# Substitutions in an antibody Fv against an EthD family reductase

The target was an EthD family reductase from Streptomyces apricus.

Target sequence: MIKMVMTLKRREGMTHDEFTHYQRNVHRPLLMSIPEAEQYIRRFVVSYPVPVPNCPEPDYDSVVETWFDTMDDLNALLFSENFLKTVDPDHKNFVDLNSFGSIISEEEVVIGADLTG

Starting Fv, with heavy (HC) and light (LC) chains each numbered sequentially: VH: EVQLQESGPSLVKPSQTLSLTCSVTGDSVDIGFWSWIRKFPGNKLEYMGYIDFLENTYYHPSLKSRISITRDTSKNQYYLQLNSVTTEDTATYYCARLSFSYWGQGTSVTVSS VL: DIVLTQSPATLSVTPGDSVSLSCRASQSVESDLHWYQQKSHESPRLLIKYASRLASGIPSRFSGSGSGTDFTLSINSVETEDFGMYFCQQSYDEPTTFGGGTKLEIK

Modelled complex:
């Protein structure tokens, strides 16, 4: 199981709420519209920062986590023609590409392993 | 520092087109989402729709056949056009940027013969 | 459309009283519910965003709580400047919708 983590900062001039609206209602449906997303994504989570009193403004407006079974599955999505020509270019419409960050990772669950019902 | 100001006619006859302008200062309509909202007699608020920085529009389904929202970035303005008005379109019309932290002062429009 | 039902329609109180205003959504809106105040002849003013987060410049006597379908705006020790209309608004699903409002008036 491989997880890609992306940190996203809103483009200049956009409010946080406008960024959230765009990501939720425009970009996320665009990603989910391509067949590679359904085929390869196992879990997709977006985290939004919570204001903390007396702390600096967060460096980013959301963190996106995407799980894949294997590295090959991750590459099959990210290097697909659909992703490269339609999904990835949309990032410039709402993301500050100079502040974009990503890692590809494996999880080590230290507490809360096997959250089963 | 961001200010929005509605302008347009206060009286429109039934079956005519209502045209309103929102003038924006302290911010740019080149980015973001720019909305129209109206408040009916009896204090009911209705979200009408928006135009965004890519020229995409969203319109409330009940208005979709009659509404048009446009912008002019050179004048830093955006516009509402509502066709075929009836007395039920009598309301105070507001412009606002999405998240609704900034609203215009509102302009009262009466649709009457 | 997500329907927001506000209750009571009118709330008559004496300055210094504490009050709670209710907003109920026809389906879950998670925490994407916001509260506005509108005084006579003024534009709406954002009070609370995302159910419980106080907007900039809003007095701490205002607070919000709830998630899902049931939301509450609370005013601790109402001041004379607080009288007016209060609206809830959901941003979870398009179209964005508003509640019918609660009028807070002097007894």
């Amino acid at each position: 199981m491989i997880k890609m983590v992306m940190t996203l900062k809103r483009r200049e001039g956009m409010t946080h709420d406008e960024f959230t609206h765009y990501q939720r209602n425009v970009h996320r449906p665009l990603l989910m519209s391509i067949p590679e997303a359904e085929q390869y994504i196992r879990r997709f989570v977006v985290s939004y920062p919570v204001p903390v009193p007396n702390c600096p403004e967060p460096d980013y407006d959301s963190v996106v986590e995407t799980w894949f079974d294997t590295m090959d599955d991750l590459n099959a999505l990210l290097f697909s023609e659909n992703f490269l020509k339609t999904v990835d270019p949309d990032h410039k419409n709402f993301v500050d590409l100079n502040s974009f960050g990503s890692i590809i990772s494996e999880e080590e669950v230290v507490i809360g392993a096997d959250l089963t019902g | 520092e961001v200010q929005l100001q509605e302008s347009g006619p206060s009286l429109v006859k039934p079956s005519q087109t209502l045209s309103l302008t929102c003038s924006v200062t302290g911010d740019s309509v080149d980015i973001g989402f720019w909305s129209w909202i109206r408040k009916f007699p009896g204090n009911k608020l209705e979200y009408m729709g928006y135009i965004d920085f890519l020229e995409n529009t969203y319109y409330h389904p009940s208005l979709k056949s009659r509404i048009s929202i446009t912008r002019d970035t050179s004048k830093n303005q955006y516009y509402l056009q509502l066709n075929s008005v009836t007395t039920e379109d009598t309301a105070t019309y507001y412009c606002a940027r999405l998240s609704f932290s900034y609203w215009g002062q509102g302009t009262s429009v009466t649709v009457s013969s | 459309d997500i329907v927001l039902t506000q209750s009571p329609a009118t709330l008559s109180v004496t300055p210094g009283d504490s009050v709670s205003l209710s907003c109920r959504a026809s389906q879950s809106v998670e925490s994407d519910l916001h509260w506005y105040q509108q005084k006579s002849h003024e534009s709406p003013r954002l009070l609370i965003k995302y159910a419980s987060r106080l907007a900039s410049g809003i007095p701490s006597r205002f607070s919000g709580s709830g998630s899902g379908t049931d939301f509450t705006l609370s005013i601790n020790s109402v001041e004379t400047e607080d009288f007016g209309m209060y609206f809830c608004q959901q941003s979870y699903d398009e179209p964005t919708t508003f509640g019918g409002g609660t009028k807070l008036e002097i007894k």

All structures and binding outcomes here were predicted by computation, and none was measured.

## Trial 1

HC G32->R/F33->I/Y50->W scored far below the starting design, the first baseline. In CDR-H1, HC F33 had lain against target E18, H21 and Y22, with a backbone hydrogen bond to E18, which HC G32 grazed. HC Y50 in CDR-H2 had hydrogen-bonded to target H21. The variant could not be placed reliably, and the lost ring, lost hydroxyl and added bulk were all possible causes.

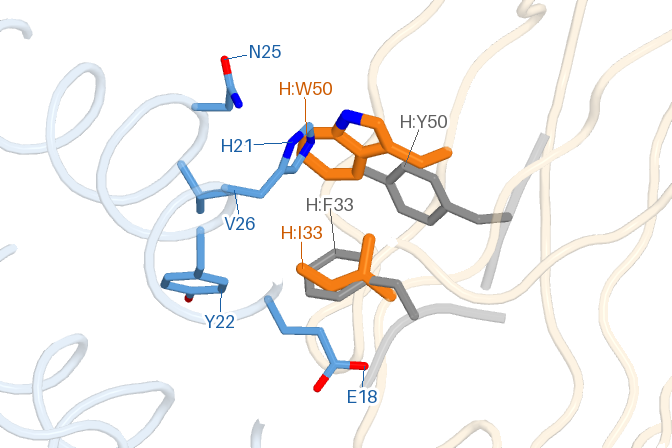
HC F33->I/Y50->W near target E18, H21, Y22 and N25, with old side chains gray, new ones orange and target residues blue. Here and below, any dashes link polar atoms that lie close in one sampled model; the description keeps to bonds found in a majority of the models.

## Trial 2

With HC G32->S/F53->K, predicted affinity fell sharply. HC F53 in CDR-H2 had rested against target M14, Y22 and N93, a partly nonpolar patch that probably suited a ring better than a charge. Serine may also have restricted the backbone of CDR-H1, but no dependable complex emerged to inspect.

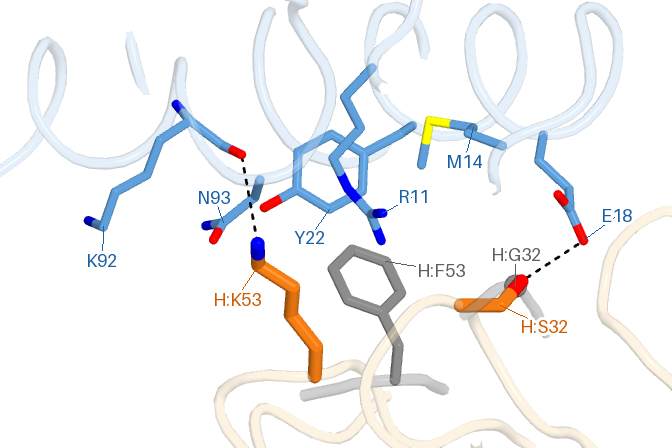
HC G32->S/F53->K with target R11, M14, E18, Y22 and N93.

## Trial 3

HC G32->K/Y50->T with LC R53->W made a much poorer predicted binder, with no settled binding mode. Threonine was probably too short to replace the HC tyrosine at target H21, while tryptophan replaced a CDR-L2 arginine that had leaned on target P51. HC G32 had again changed in company, so its share remained unknown.

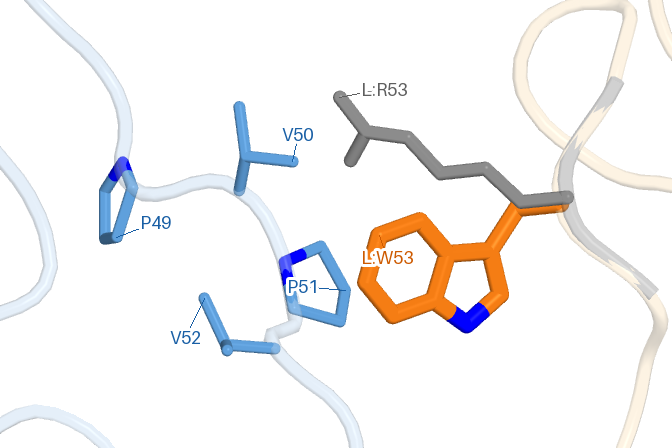
LC R53->W, overlaid on the baseline pose, near target P49, V50, P51 and V52.

## Trial 4

HC F33->K/R97->K/L98->S greatly reduced predicted binding. In CDR-H3, HC R97 had formed a salt bridge with target E18 and a hydrogen bond to the target G13 backbone, while HC L98 had covered target E18 and H21. Lysine kept arginine's charge but lacked its spread of donors, and the other substitutions removed nonpolar surface. Either loss might explain why the variant found no convincing position.

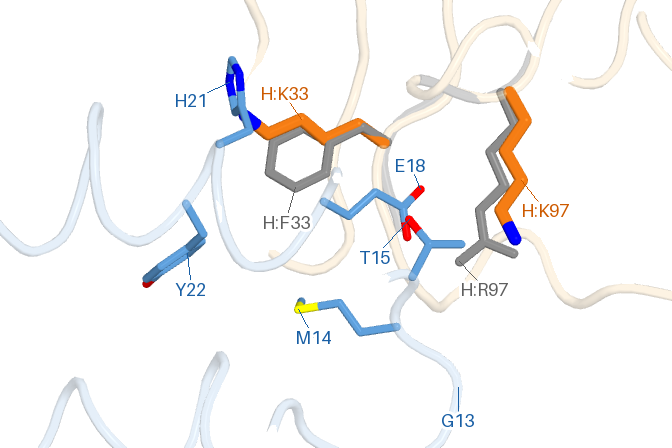
HC F33->K/R97->K, overlaid on the baseline pose, with target G13, E18, H21 and Y22.

## Trial 5

The single substitution HC L54->I scored below the baseline. This CDR-H2 leucine had contacted target Y22 and N93, and with isoleucine the placement of the Fv became uncertain. The contacts did not explain why so conservative a change mattered.

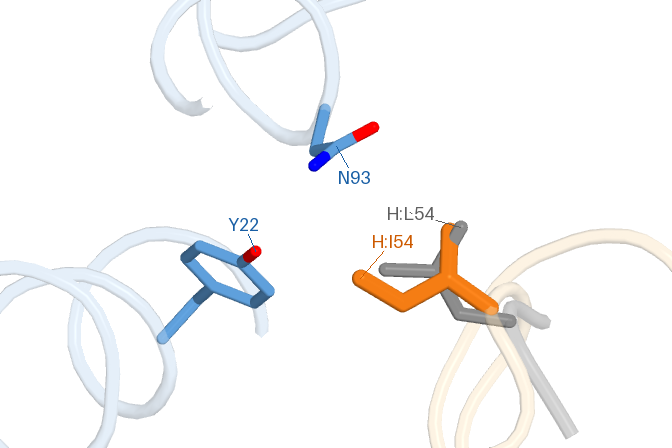
HC L54->I beside target Y22 and N93.

## Trial 6

With HC S99->G, predicted affinity rose, and the variant became the baseline. The CDR-H3 serine had sat against target D17, which glycine only brushed. Since the gain came with less contact, removing the side chain may have relieved crowding or let the loop adopt a more favorable backbone shape.

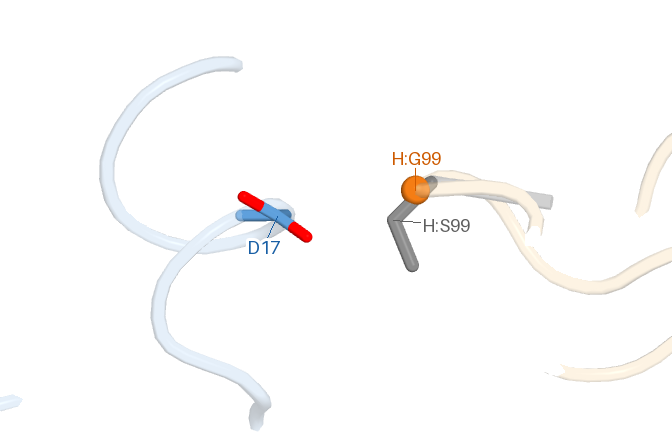
HC S99->G beside target D17.

## Trial 7

HC I31->T with LC E30->L/A55->L improved predicted binding, and all three were carried forward. HC I31 in CDR-H1 had simply rested on target R11, G13 and M14. Threonine stayed against target G13 and hydrogen-bonded to its backbone, also making both backbone and side-chain hydrogen bonds to target R11. A small hydroxyl residue seemed well suited to this loop's exposed polar groups.

In CDR-L1, LC L30 now grazed target R24, and the unchanged LC Y92 gained contact with that arginine too. LC position 55 in CDR-L2 remained off the target. The threonine offered the clearest explanation, but was not tested alone.

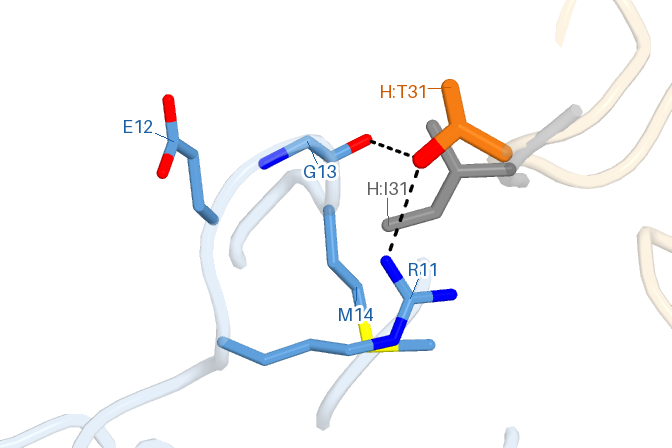
HC I31->T with target R11, E12, G13 and M14.

## Trial 8

For HC G99->R with LC D32->W/E94->Q, predicted affinity decreased steeply, and the complex was poorly defined. LC D32 in CDR-L1 had formed a salt bridge with target R24, which tryptophan could not keep. LC E94 in CDR-L3 had hydrogen-bonded to target H21 and touched target N25. The new HC arginine complemented target D17 in charge, but may have been too large for the site.

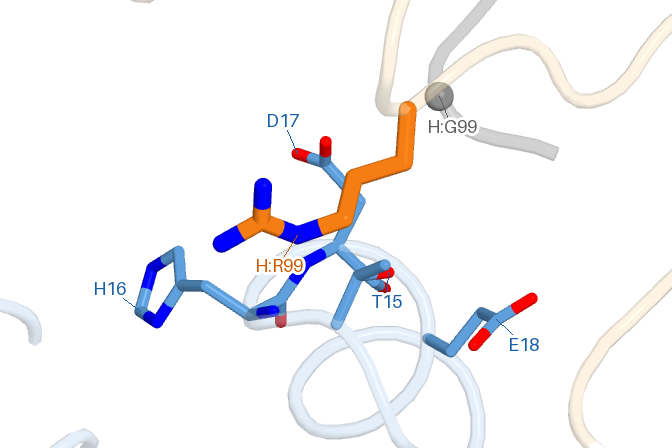
HC G99->R, overlaid on the baseline pose, near target T15, H16, D17 and E18.

## Trial 9

HC F33->N/R97->N scored far below the baseline and gave no trustworthy arrangement. Both original residues had converged on target E18. Asparagine supplied neither a broad aromatic face nor a positive charge, so the hold on that glutamate was probably weakened from both positions.

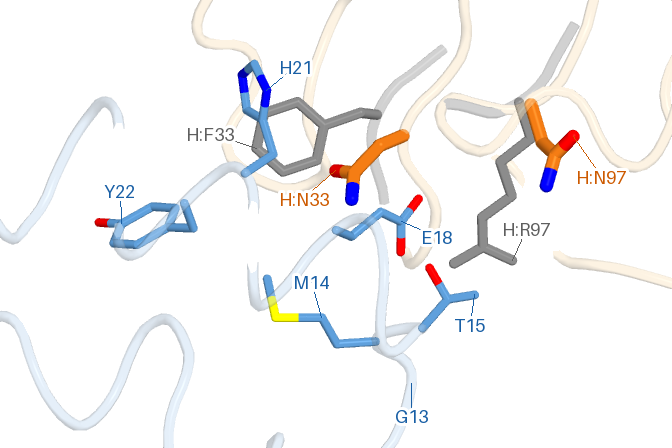
HC F33->N/R97->N, overlaid on the baseline pose, with target G13, E18, H21 and Y22.

## Trial 10

The HC G32->N/F33->Y/Y50->N variant was a far poorer predicted binder. Keeping a ring at HC position 33 was not enough to preserve a reliable complex. Its added hydroxyl may have fitted badly among target E18, H21 and Y22, but losing the glycine or the HC Y50 bond to target H21 was just as plausible a cause.

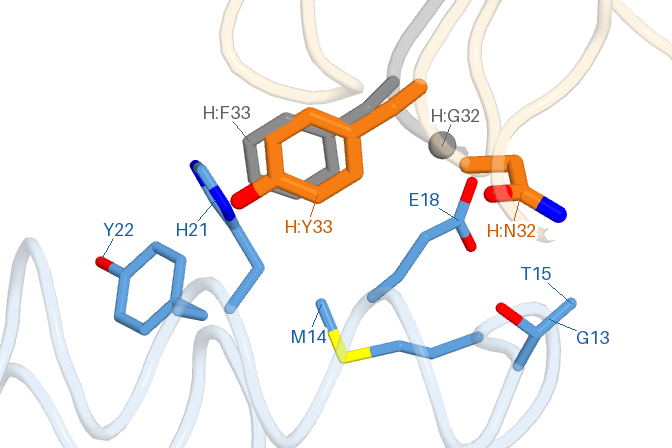
HC G32->N/F33->Y, overlaid on the baseline pose, near target M14, E18, H21 and Y22.

## Trial 11

HC N56->D with LC D32->E increased predicted affinity, and both were kept. LC E32 retained the salt bridge to target R24, and its extra methylene may have allowed a more comfortable reach. HC position 56 in CDR-H2 made no persistent contact either way, although an indirect effect of its new charge could not be excluded.

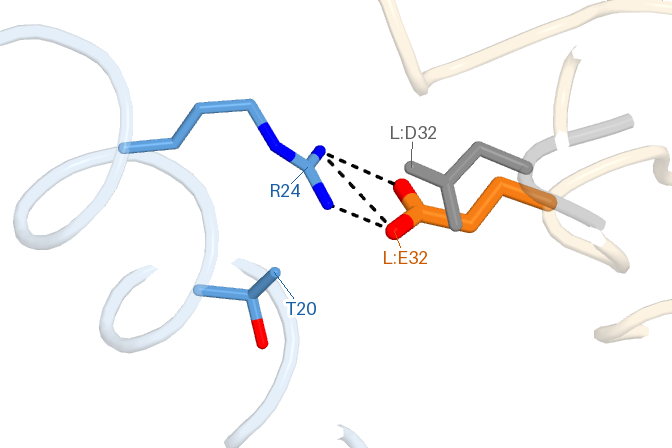
LC D32->E with target T20 and R24.

## Trial 12

After HC L98->F with LC S31->K, predicted binding was reduced. Phenylalanine met target D17, E18 and H21, as leucine had, and the CDR-L1 lysine gained a contact with target V50. These contacts did not account for the decline, though the rigid ring may have fitted less well.

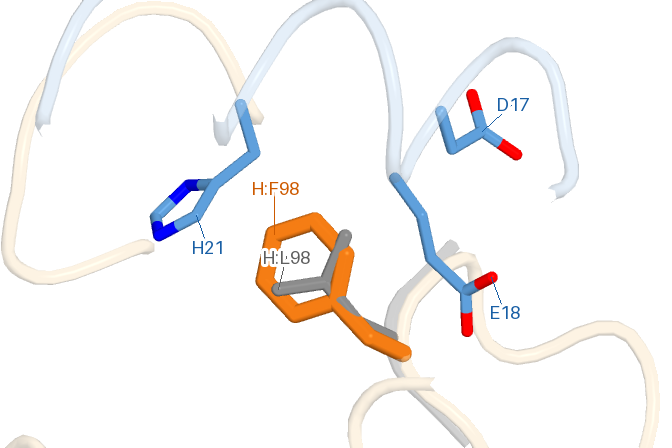
HC L98->F with target D17, E18 and H21.

## Trial 13

With HC F33->L/F53->T and LC E32->L, predicted affinity fell a long way, and the Fv had no clear placement. Smaller side chains replaced both rings that had touched target Y22, including HC F53, which also reached target R11, M14 and N93. The salt bridge to target R24 lost its acid as well, so packing and charge effects could not be separated.

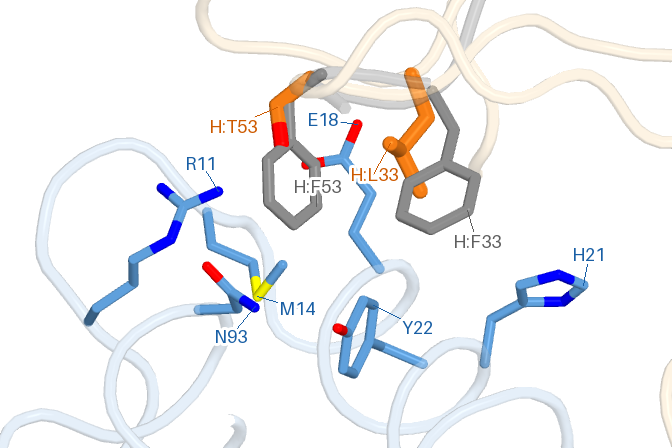
HC F33->L/F53->T, overlaid on the baseline pose, with target M14, E18, H21, Y22 and N93.

## Trial 14

HC T31->L/R97->S scored far below the baseline. Leucine only skimmed target R11, G13 and E18, without threonine's hydrogen bonds. Serine no longer reached the target, giving up the E18 salt bridge and the bond to the G13 backbone, and HC L98 slipped off target D17. Dismantling the polar network was the likely cause.

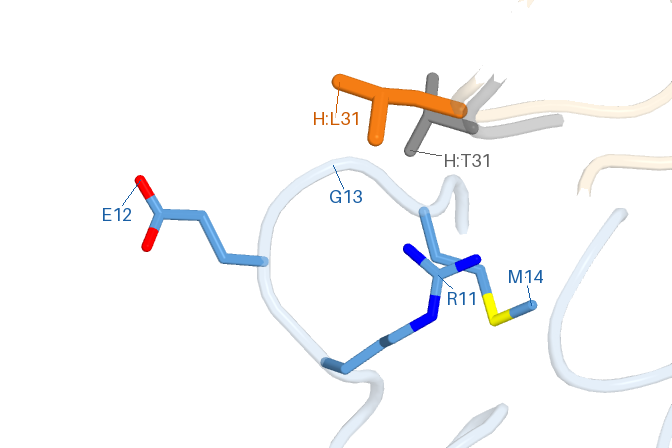
HC T31->L with target R11, E12, G13 and M14.

## Trial 15

HC E55->G/L98->M/S101->E gave a better predicted binder, which became the baseline. Methionine kept leucine's contacts with target E18 and H21 but left D17, and HC T31 lost its packing against target G13 while keeping its hydrogen bonds. Neither HC position 55 in CDR-H2 nor 101 in CDR-H3 steadily touched the target, before or after. The flexible methionine may have fitted better, or the other substitutions may have acted through loop shape, but the contacts did not settle it.

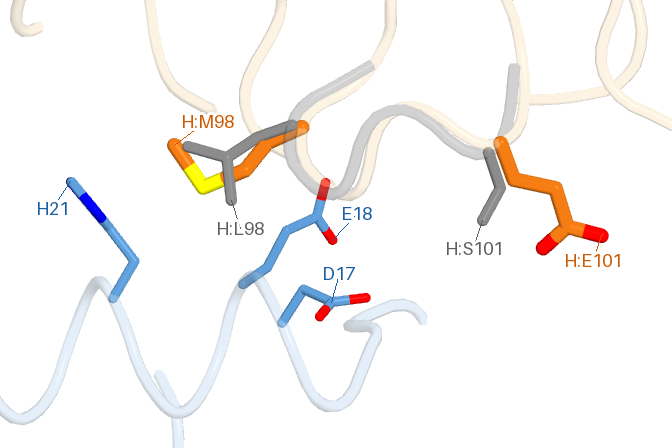
HC L98->M/S101->E with target D17, E18 and H21.

## Trial 16

HC L54->V with LC E94->P left predicted binding essentially unchanged, and the baseline was retained. Valine lost the contact with target N93, while proline kept target N25 but lost H21. Those contacts appeared dispensable here, unless the substitutions offset each other. This also argued against blaming the earlier isoleucine result simply on beta-branching, which valine shares.

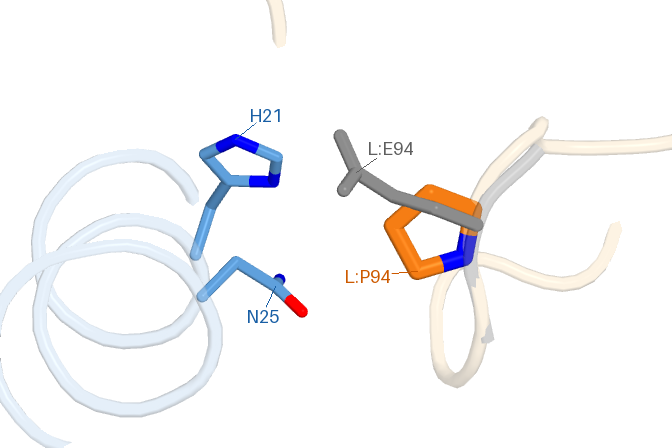
LC E94->P with target H21 and N25.

## The final design and what the predictions favored

The best design came from trial 15 and scored far above the start, with a confidently predicted interface. It carried HC I31->T/E55->G/N56->D/L98->M/S99->G/S101->E and LC E30->L/D32->E/A55->L.

Final sequences: VH: EVQLQESGPSLVKPSQTLSLTCSVTGDSVDTGFWSWIRKFPGNKLEYMGYIDFLGDTYYHPSLKSRISITRDTSKNQYYLQLNSVTTEDTATYYCARMGFEYWGQGTSVTVSS VL: DIVLTQSPATLSVTPGDSVSLSCRASQSVLSELHWYQQKSHESPRLLIKYASRLLSGIPSRFSGSGSGTDFTLSINSVETEDFGMYFCQQSYDEPTTFGGGTKLEIK

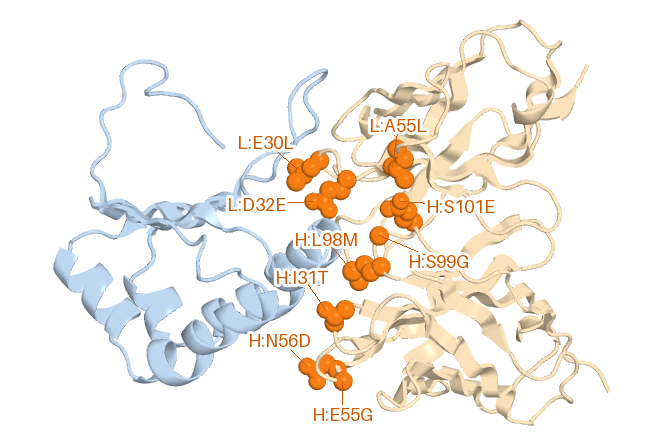
The final complex, with the target pale blue, the binder pale orange and side chains that differ from the start as orange spheres.

The predictions favored aromatic and nonpolar cover for the target helix bearing E18, H21 and Y22. HC F33 spanned all three, HC Y50 hydrogen-bonded to H21, and HC F53 joined Y22 to target M14 and N93. HC position 98 did best in designs with methionine or leucine. Alongside, they favored polar partners for the adjoining target loop: HC T31 for R11 and G13, and HC R97 to link G13 with E18. Glycine at HC position 99, beside target D17, was the only gain isolated by a single substitution.

On the light chain, the favored design met target R24 with an acid, LC E32, supported by LC Y92. It held target D17 through LC K49 and LC Y50, paired LC R53 with target E57, and set LC L30 against target Y48.

The predictions disfavored replacing HC G32, F33, Y50, F53 or R97, removing the acid at LC position 32, and putting a ring at HC position 98 or arginine at 99, although all these changes came in combinations. They favored keeping the aromatic core and salt bridges intact while making modest adjustments around them.